# An antibody Fv against a Bacteroidota HPt domain-containing protein

The surface covered by the binder was mostly helical. Its aromatic residues, F9, F13, Y24 and Y64, lay among polar ones such as T12 and Q61, the charged K20, K23 and E71, and a short loop from G15 to N17. The target was an HPt domain-containing protein from Bacteroidota, possibly a single domain of it, and the binder was an antibody Fv.

Target sequence: MTRITDLTFLKTFTGDNSDKMKKYMNMFIQHCPGQLDLMNNHLQSQNYDALRATAHALKPQITYMGIKQGEDLIKGIEHRAGNKEEVEKLPVLLNEFSDICRKAIEELRQEAS

Starting design: VH: EVQLVESGGSVVQPGRALRLSCAASGITISEDRSYWVRQAPGKGLEWLGYILRNRDEIYYADSVKGRFTISRDNSKNTLYLQMNSLRIEDTAVYYCAKNVDDDSDTATDMDVWGQGTTVTVSS VL: QSVLTQPRSVSGSPGQSVTISCTGTSSDDGVFAYVSWYQQHPGKAPKFMIYDNSNRPSGVPDRFSGSKSGNTASLIISGLQAEDEADYYCSSMTRKRYVVFGGGTQLTVL

A model of the two together, with the target as the first chain:
Amino acid sequence: MTRITDLTFLKTFTGDNSDKMKKYMNMFIQHCPGQLDLMNNHLQSQNYDALRATAHALKPQITYMGIKQGEDLIKGIEHRAGNKEEVEKLPVLLNEFSDICRKAIEELRQEAS
Amino acid sequence: EVQLVESGGSVVQPGRALRLSCAASGITISEDRSYWVRQAPGKGLEWLGYILRNRDEIYYADSVKGRFTISRDNSKNTLYLQMNSLRIEDTAVYYCAKNVDDDSDTATDMDVWGQGTTVTVSS
Amino acid sequence: QSVLTQPRSVSGSPGQSVTISCTGTSSDDGVFAYVSWYQQHPGKAPKFMIYDNSNRPSGVPDRFSGSKSGNTASLIISGLQAEDEADYYCSSMTRKRYVVFGGGTQLTVL
Repeated sequence: MTRITDLTFLKTFTGDNSDKMKKYMNMFIQHCPGQLDLMNNHLQSQNYDALRATAHALKPQITYMGIKQGEDLIKGIEHRAGNKEEVEKLPVLLNEFSDICRKAIEELRQEAS
Repeated sequence: EVQLVESGGSVVQPGRALRLSCAASGITISEDRSYWVRQAPGKGLEWLGYILRNRDEIYYADSVKGRFTISRDNSKNTLYLQMNSLRIEDTAVYYCAKNVDDDSDTATDMDVWGQGTTVTVSS
Repeated sequence: QSVLTQPRSVSGSPGQSVTISCTGTSSDDGVFAYVSWYQQHPGKAPKFMIYDNSNRPSGVPDRFSGSKSGNTASLIISGLQAEDEADYYCSSMTRKRYVVFGGGTQLTVL
């Protein structure tokens, strides 16, 4: 039963302050779904430059929440969109990334409650 | 009034050691993160390390890791920087800094700074 | 190989606005999520100006503002005054949990 999130990095960033931990966890919970929707819209529009930019901007949040499985997926999306290589794989990668993010959000909600 | 006062800066030869002190008043040194930052003449700011309220968690810049040690003495409300094997490139003004604002308590939030103490490493 | 890149200098006239940029250049270290800004006058300790990309500490005038888009943070100074002439540094935490500063930007008010 492996957790999706690892909060060790965030604990260092916030000095393990409970209120600050909740602040940054809640910011991710609120922000991430909109970014996933935006990435899907860019993919549907075949706007690979915007997809790359959105993926690039989300990467720090994935790192701060310790979502290791998401890091490889978002790097893969960023790389393919940026180079316009293997773009037929992007829908599957984005679906997998979205699933990991939704599981991460469920974990973070429990931790932030 | 929150105040940090560094001391212990001097002129020393390469290879020697020096200990800097940072006395805190108006705050408790162990409450949150404490930092050492230096600035060589005419250069930018260089973070050296920080110590969290949990003494087991100390981080150092690669440029000083293994040579410098951060510690604090809570009974004296004082932060220390032990500098060993000093080099000419360690010549700088050394600042201590502290996070004290409840709203801005993250690794990059250095909201109180001392005035600095000067270390000159010269042969 | 700069981790946080700032322009060496910027300038503006009194009453105008300037923007100082801070860009994370290493994709392998991840990217910087939250940026703080510091002001330093000659011979003085740095002063804390912005945290969490856009928030002002108490006592910082509202003509100082911050934003972040992607891997670039910006410090915006509107209504420039002579006392704004100083060096400005951005700062963030790396993947290794280190704090880094940008190289600094010298602001001249003409």

Numbering runs sequentially along each chain rather than following an antibody scheme. Binder residues are marked heavy or light, and unmarked residues belong to the target. All structures were computed, and each change in binding reflects how a structure prediction model scored the interface, not a measurement.

At the start, heavy R33 and heavy A107 hydrogen-bonded to the target backbone around T12 and F13, and light D52 and light R95 formed salt bridges with K23 and E71. Each trial made one swap in the reference, the best design up to that point.

## Trial 1: light Y34F

Light Y34F was predicted to bind worse than the starting design. This CDR-L1 tyrosine lay against F13, Y24, M27 and Y64 and hydrogen-bonded to Q61. Phenylalanine kept the packing but, lacking the hydroxyl, lost the bond, which may explain the cost. A hydrogen bond from heavy E57 to T12 also disappeared.

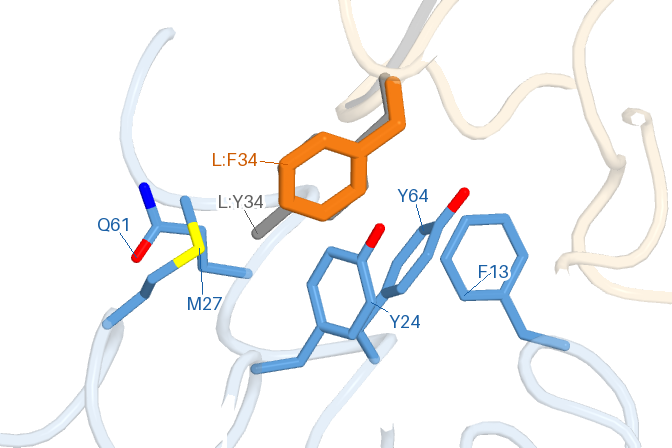
Light Y34F is shown with the old side chain in gray, the new one in orange, and target residues F13, Y24, M27, Q61 and Y64 in blue. Only one of the repeated predictions is pictured each time, with dashes for its possible hydrogen bonds; only those that persist from model to model count as bonds in the text.

## Trial 2: light S27W

Light S27W, in CDR-L1, left the score about level. Serine had only grazed K59, whereas tryptophan spread across K59, P60, E71 and K75, and light V31 gained contact with Y64. Covering this largely charged patch brought no predicted benefit, and the swap was not kept.

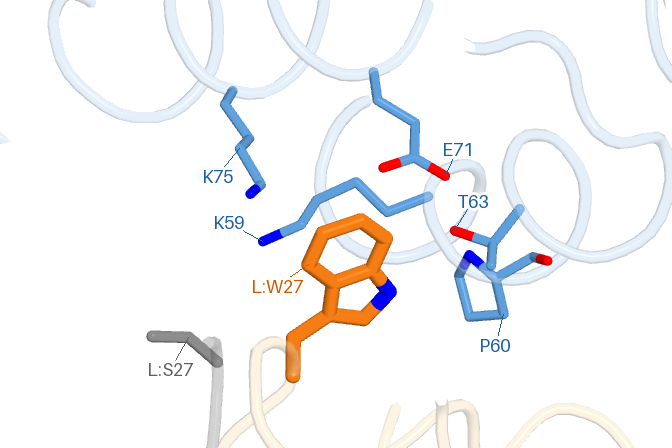
Light S27W appears with K59, P60, T63, E71 and K75.

## Trial 3: light Y34H

The swap light Y34H was predicted to be severely damaging. The model could not place the variant reliably, so its contacts were unknown. Histidine's smaller, more polar ring was plausibly a poor substitute among F13, Y24, M27 and Y64.

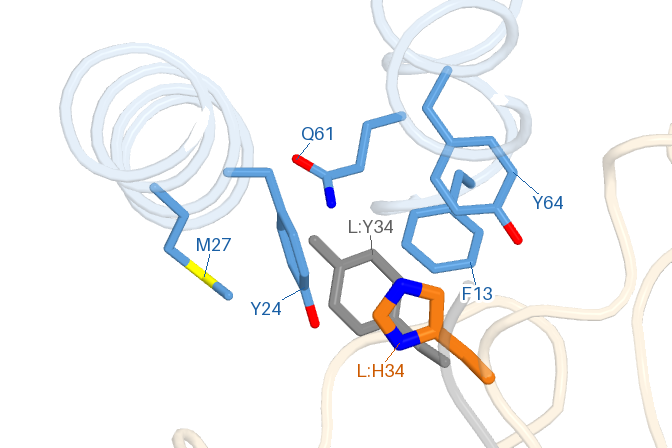
Light Y34H is drawn among F13, Y24, M27, Q61 and Y64.

## Trial 4: light R97N

With light R97N, the modelled interface deteriorated. This CDR-L3 arginine rested on F9 and T12 and hydrogen-bonded to T12. The shorter asparagine still touched both residues but lost the bond. Heavy E57 also lost its bond to T12, and heavy A107 its packing against F13, suggesting a wider loosening around this helix.

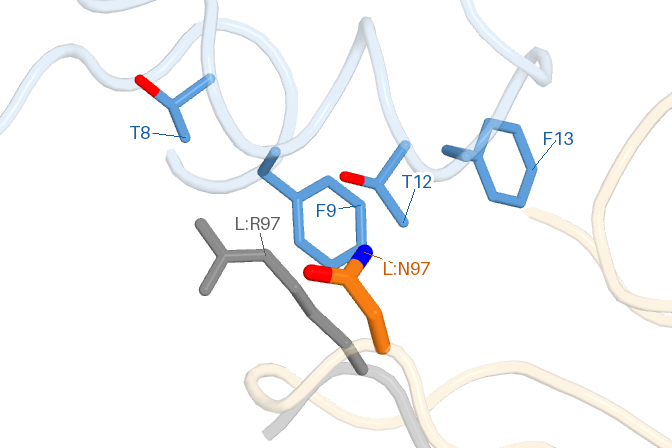
Light R97N is shown beside T8, F9, T12 and F13.

## Trial 5: heavy D105T

Heavy D105T was predicted to be tolerated, with no clear gain. The CDR-H3 aspartate had leaned on K20, while threonine only brushed F13, T14 and K20. Light D28 gained a salt bridge with K59, and light R97 lost its hydrogen bond to T12. The acidic side chain seemed dispensable despite the nearby lysine, but the reference stayed unchanged.

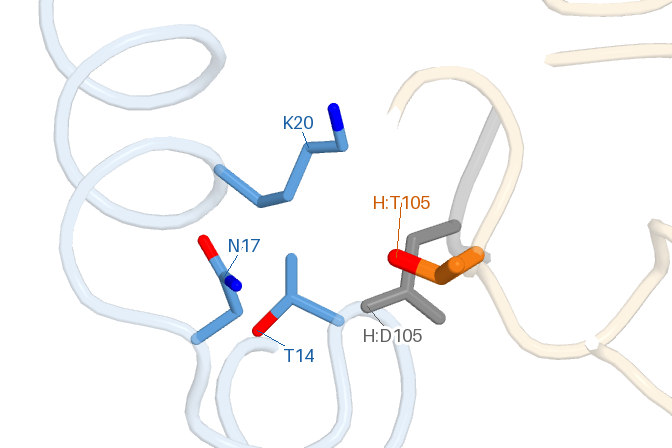
Heavy D105T appears near T14, N17 and K20.

## Trial 6: light R97Y

By the score, light R97Y was neither superior nor inferior. Tyrosine kept arginine's packing against F9 and T12 without its hydrogen bond, so neither that bond nor the positive charge appeared essential. Light V31 gained contact with Y64 and light N71 with H56, perhaps offsetting this loss and that of the heavy E57 bond to T12. The swap was not adopted.

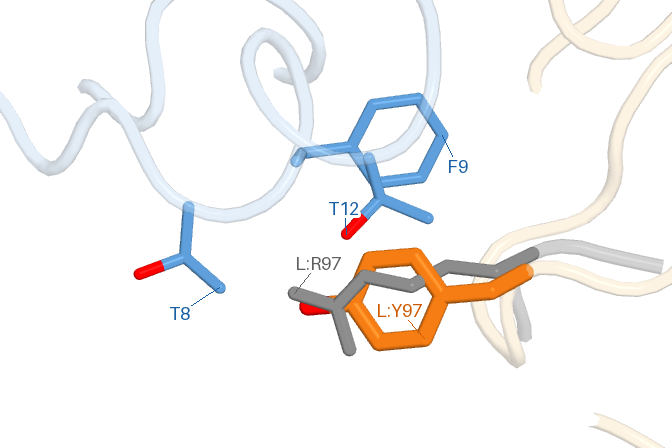
Light R97Y is drawn with T8, F9 and T12.

## Trial 7: light Y34G

Light Y34G was predicted to destabilize the complex greatly. No trustworthy binding arrangement emerged. Glycine has no side chain, so the swap presumably emptied the space between the target's aromatic residues, besides removing the group that bonded to Q61.

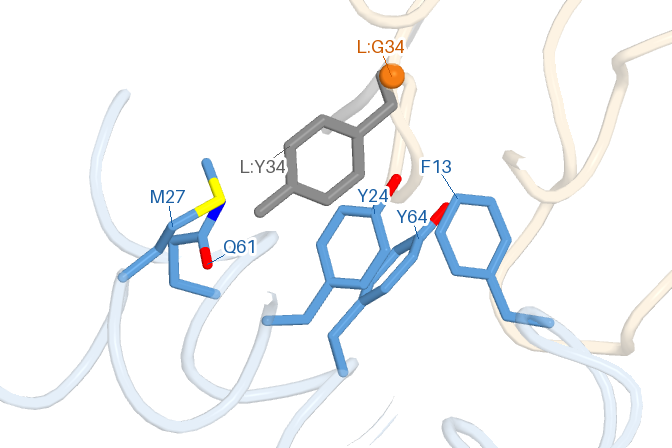
Light Y34G, laid onto the earlier design's pose, is shown with F13, Y24, M27, Q61 and Y64.

## Trial 8: light R97W

Light R97W proved far inferior by the score. The model did not settle on a dependable complex, leaving no new contacts to compare with those of arginine at F9 and T12. Since tyrosine had been accepted, the broader double ring may have been too bulky.

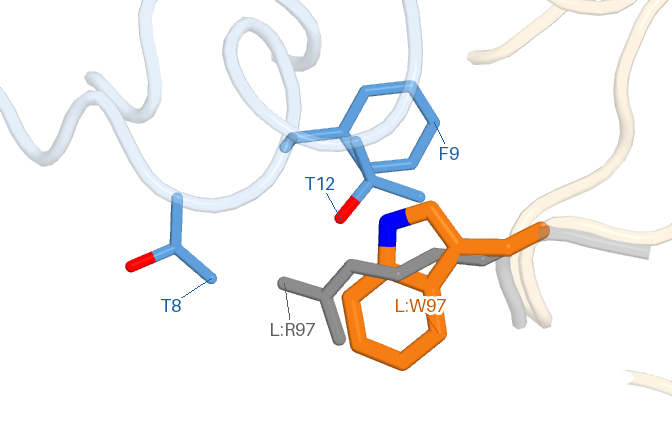
Light R97W is shown next to T8, F9 and T12.

## Trial 9: heavy T106S

Predicted binding was essentially unchanged by heavy T106S. The CDR-H3 threonine had touched F13 and Y24. Serine, which lacks its methyl group, retained only F13, while light A33 gained contact with P60. The methyl apparently contributed little, and the starting design remained the reference.

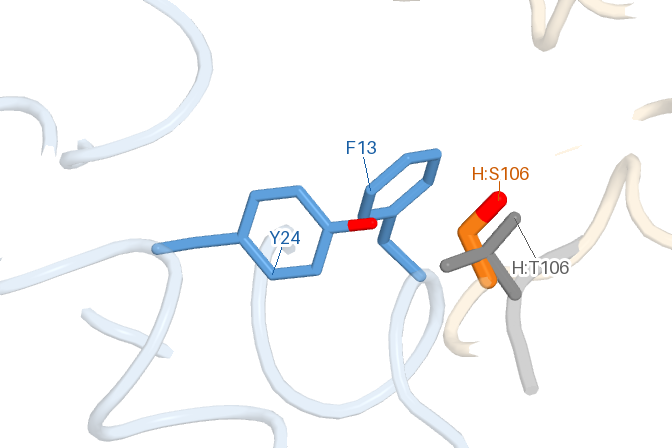
Heavy T106S appears beside F13 and Y24.

## Trial 10: light A33W

The modelled interface deteriorated sharply with light A33W. Alanine in CDR-L1 had sat against Y64, and tryptophan reached P60 and Q61 as well, while the heavy E57 bond to T12 vanished. The added contacts did not account for the decline, though a large ring might have crowded the neighboring light Y34.

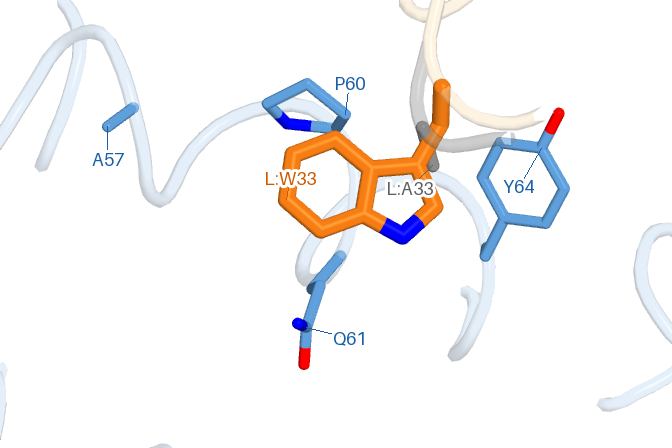
Light A33W is drawn with A57, P60, Q61 and Y64.

## Trial 11: heavy D105S

Heavy D105S was predicted to bind better and became the new reference. Serine traded aspartate's packing against K20 for glancing contact with F13, T14, N17 and K20, and both heavy E57 and light R97 lost their hydrogen bonds to T12. These contacts did not explain the gain. Removing the charge was not enough either, since threonine had made no difference, so serine's smaller, unbranched shape may have suited the loop.

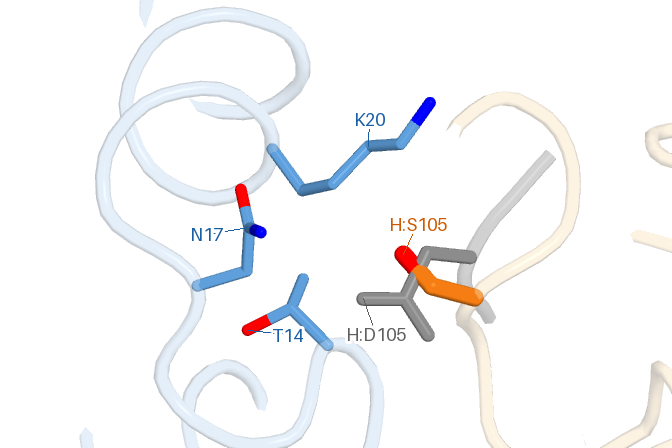
Heavy D105S is shown near T14, N17 and K20.

## Trial 12: heavy R53W

Against the new reference, heavy R53W was predicted to bind much worse. The CDR-H2 arginine had no consistent contact with the target, while tryptophan hydrogen-bonded to the backbone of G15. That left the decline unexplained, although a bulky, largely nonpolar ring may fit poorly beside the polar loop bearing D16 and N17.

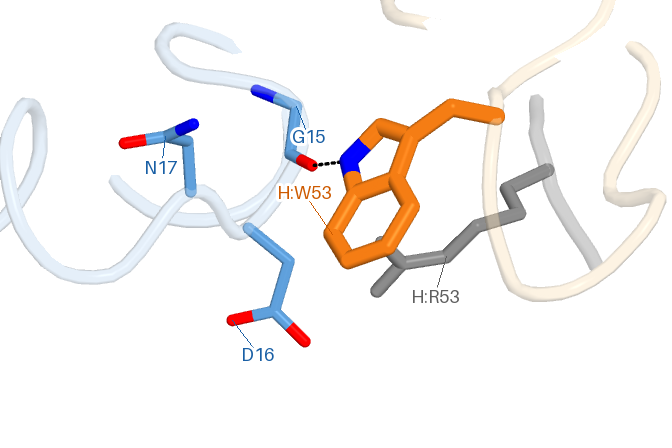
Heavy R53W appears with G15, D16 and N17.

## Trial 13: light Y34Q

Light Y34Q was predicted to be highly damaging. The variant's placement on the target was too uncertain to interpret. Glutamine can form hydrogen bonds, but it offers no flat ring to F13, Y24 and Y64, suggesting that polarity alone could not replace tyrosine.

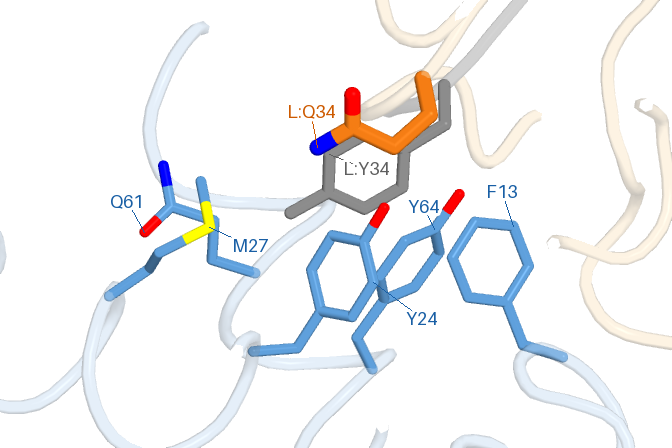
Light Y34Q is drawn among F13, Y24, M27, Q61 and Y64.

## Trial 14: light Y34L

The score placed light Y34L far below the reference. Leucine still met F13, Y24 and Y64 but lost M27 and the bond to Q61, and light V31 parted from T63. New hydrogen bonds from heavy R53 to the D16 backbone, heavy N99 to K20 and light R97 to T12 did not compensate. Taken together, the swaps here pointed to a need for tyrosine's large ring, with further help from its hydroxyl.

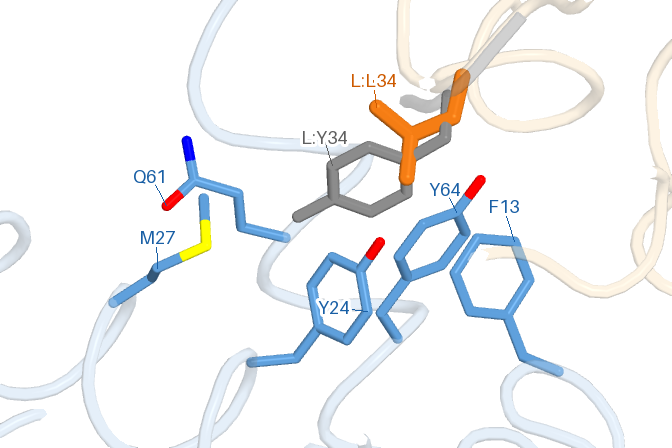
Light Y34L is shown with F13, Y24, M27, Q61 and Y64.

## Trial 15: heavy T106G

Heavy T106G was predicted to be tolerated, scoring about the same as the reference. Threonine's packing against F13 and Y24 dwindled to a faint touch. Meanwhile heavy E57 bonded to T12, heavy N99 bonded to K20, and heavy S105 settled against K20, possibly making up the difference. Like serine here, glycine was not carried forward.

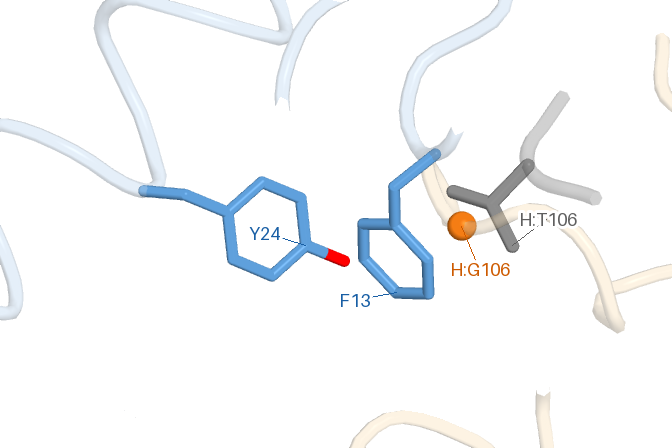
Heavy T106G appears next to F13 and Y24.

## Trial 16: light M93F

Light M93F was predicted to stabilize the complex, and it joined heavy D105S in the reference. The CDR-L3 methionine had contacted F9 and F13. Phenylalanine kept both and added T12 and Y64, while light R95 gained a hydrogen bond to T63. A rigid ring probably filled this aromatic cluster more fully than the slender, flexible methionine.

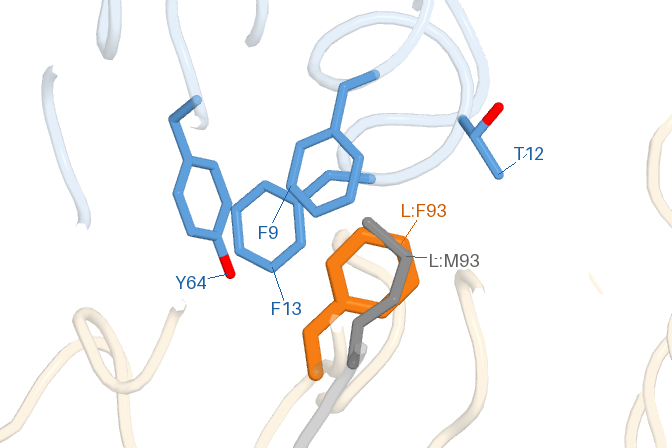
Light M93F is drawn among F9, T12, F13 and Y64.

## Trial 17: light R97I

Light R97I was markedly inferior by the score. In this reference, arginine lay along T8, F9 and T12. Isoleucine kept F9 and T12 but lost T8, and a new backbone hydrogen bond from light V31 to Y64 did not offset the decline. With asparagine and tryptophan also unfavorable and tyrosine neutral, the position seemed to prefer length without great width.

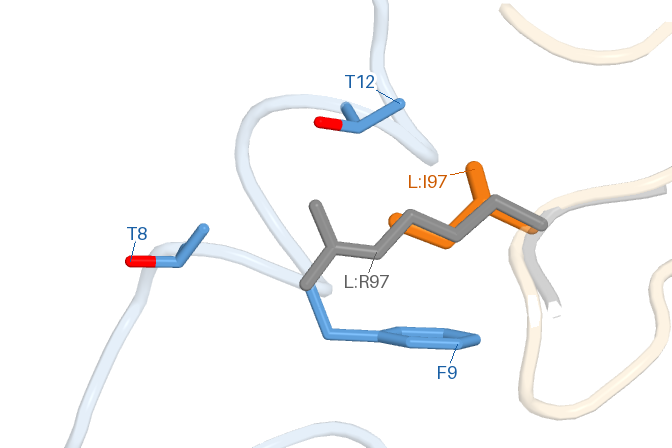
Light R97I is shown beside T8, F9 and T12.

## The resulting design

The best design carried heavy D105S and light M93F. It was predicted to bind far better than the start, and its interface was modelled with confidence.

Final design: VH: EVQLVESGGSVVQPGRALRLSCAASGITISEDRSYWVRQAPGKGLEWLGYILRNRDEIYYADSVKGRFTISRDNSKNTLYLQMNSLRIEDTAVYYCAKNVDDDSSTATDMDVWGQGTTVTVSS VL: QSVLTQPRSVSGSPGQSVTISCTGTSSDDGVFAYVSWYQQHPGKAPKFMIYDNSNRPSGVPDRFSGSKSGNTASLIISGLQAEDEADYYCSSFTRKRYVVFGGGTQLTVL

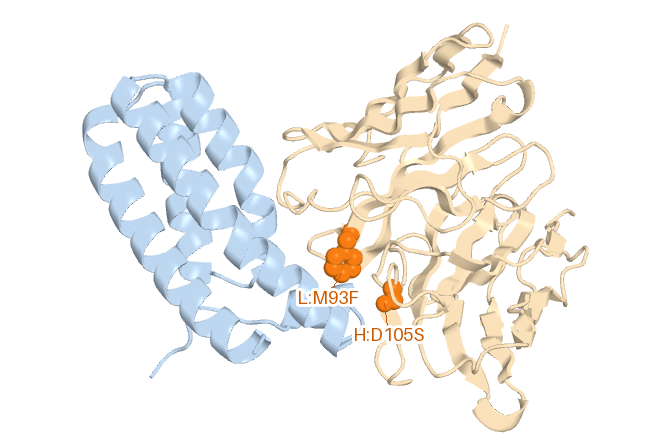
The whole final complex is shown with the target in pale blue, the binder in pale orange, and the side chains that differ from the start as orange spheres.

## What the target wanted from a binder

The predictions favored aromatic side chains against the cluster of F9, F13, Y24 and Y64, supplied by tyrosine at light 34 and phenylalanine at light 93. Every replacement of light Y34 lowered predicted binding, phenylalanine least, although the tyrosine's bond to Q61 was not evident in the final model. Along T8, F9 and T12, the long arginine at light 97 was matched only by tyrosine. Serine was preferred at heavy 105, while heavy 106 accepted smaller residues.

Polar contacts surrounded this core. Heavy R33 and heavy A107 bonded to the backbone around T12 and F13, the heavy D102 backbone to K20, light D52 to K23 and Y24, and light R95 to T63 and E71. These positions were never varied, so their individual importance remained untested.

The predictions argued against tryptophan at light 33, light 97 and heavy 53, against asparagine or isoleucine at light 97, and against smaller residues at light 34. Added contact was not enough in itself: extra bulk was favored only where it fitted into the target's aromatic cluster.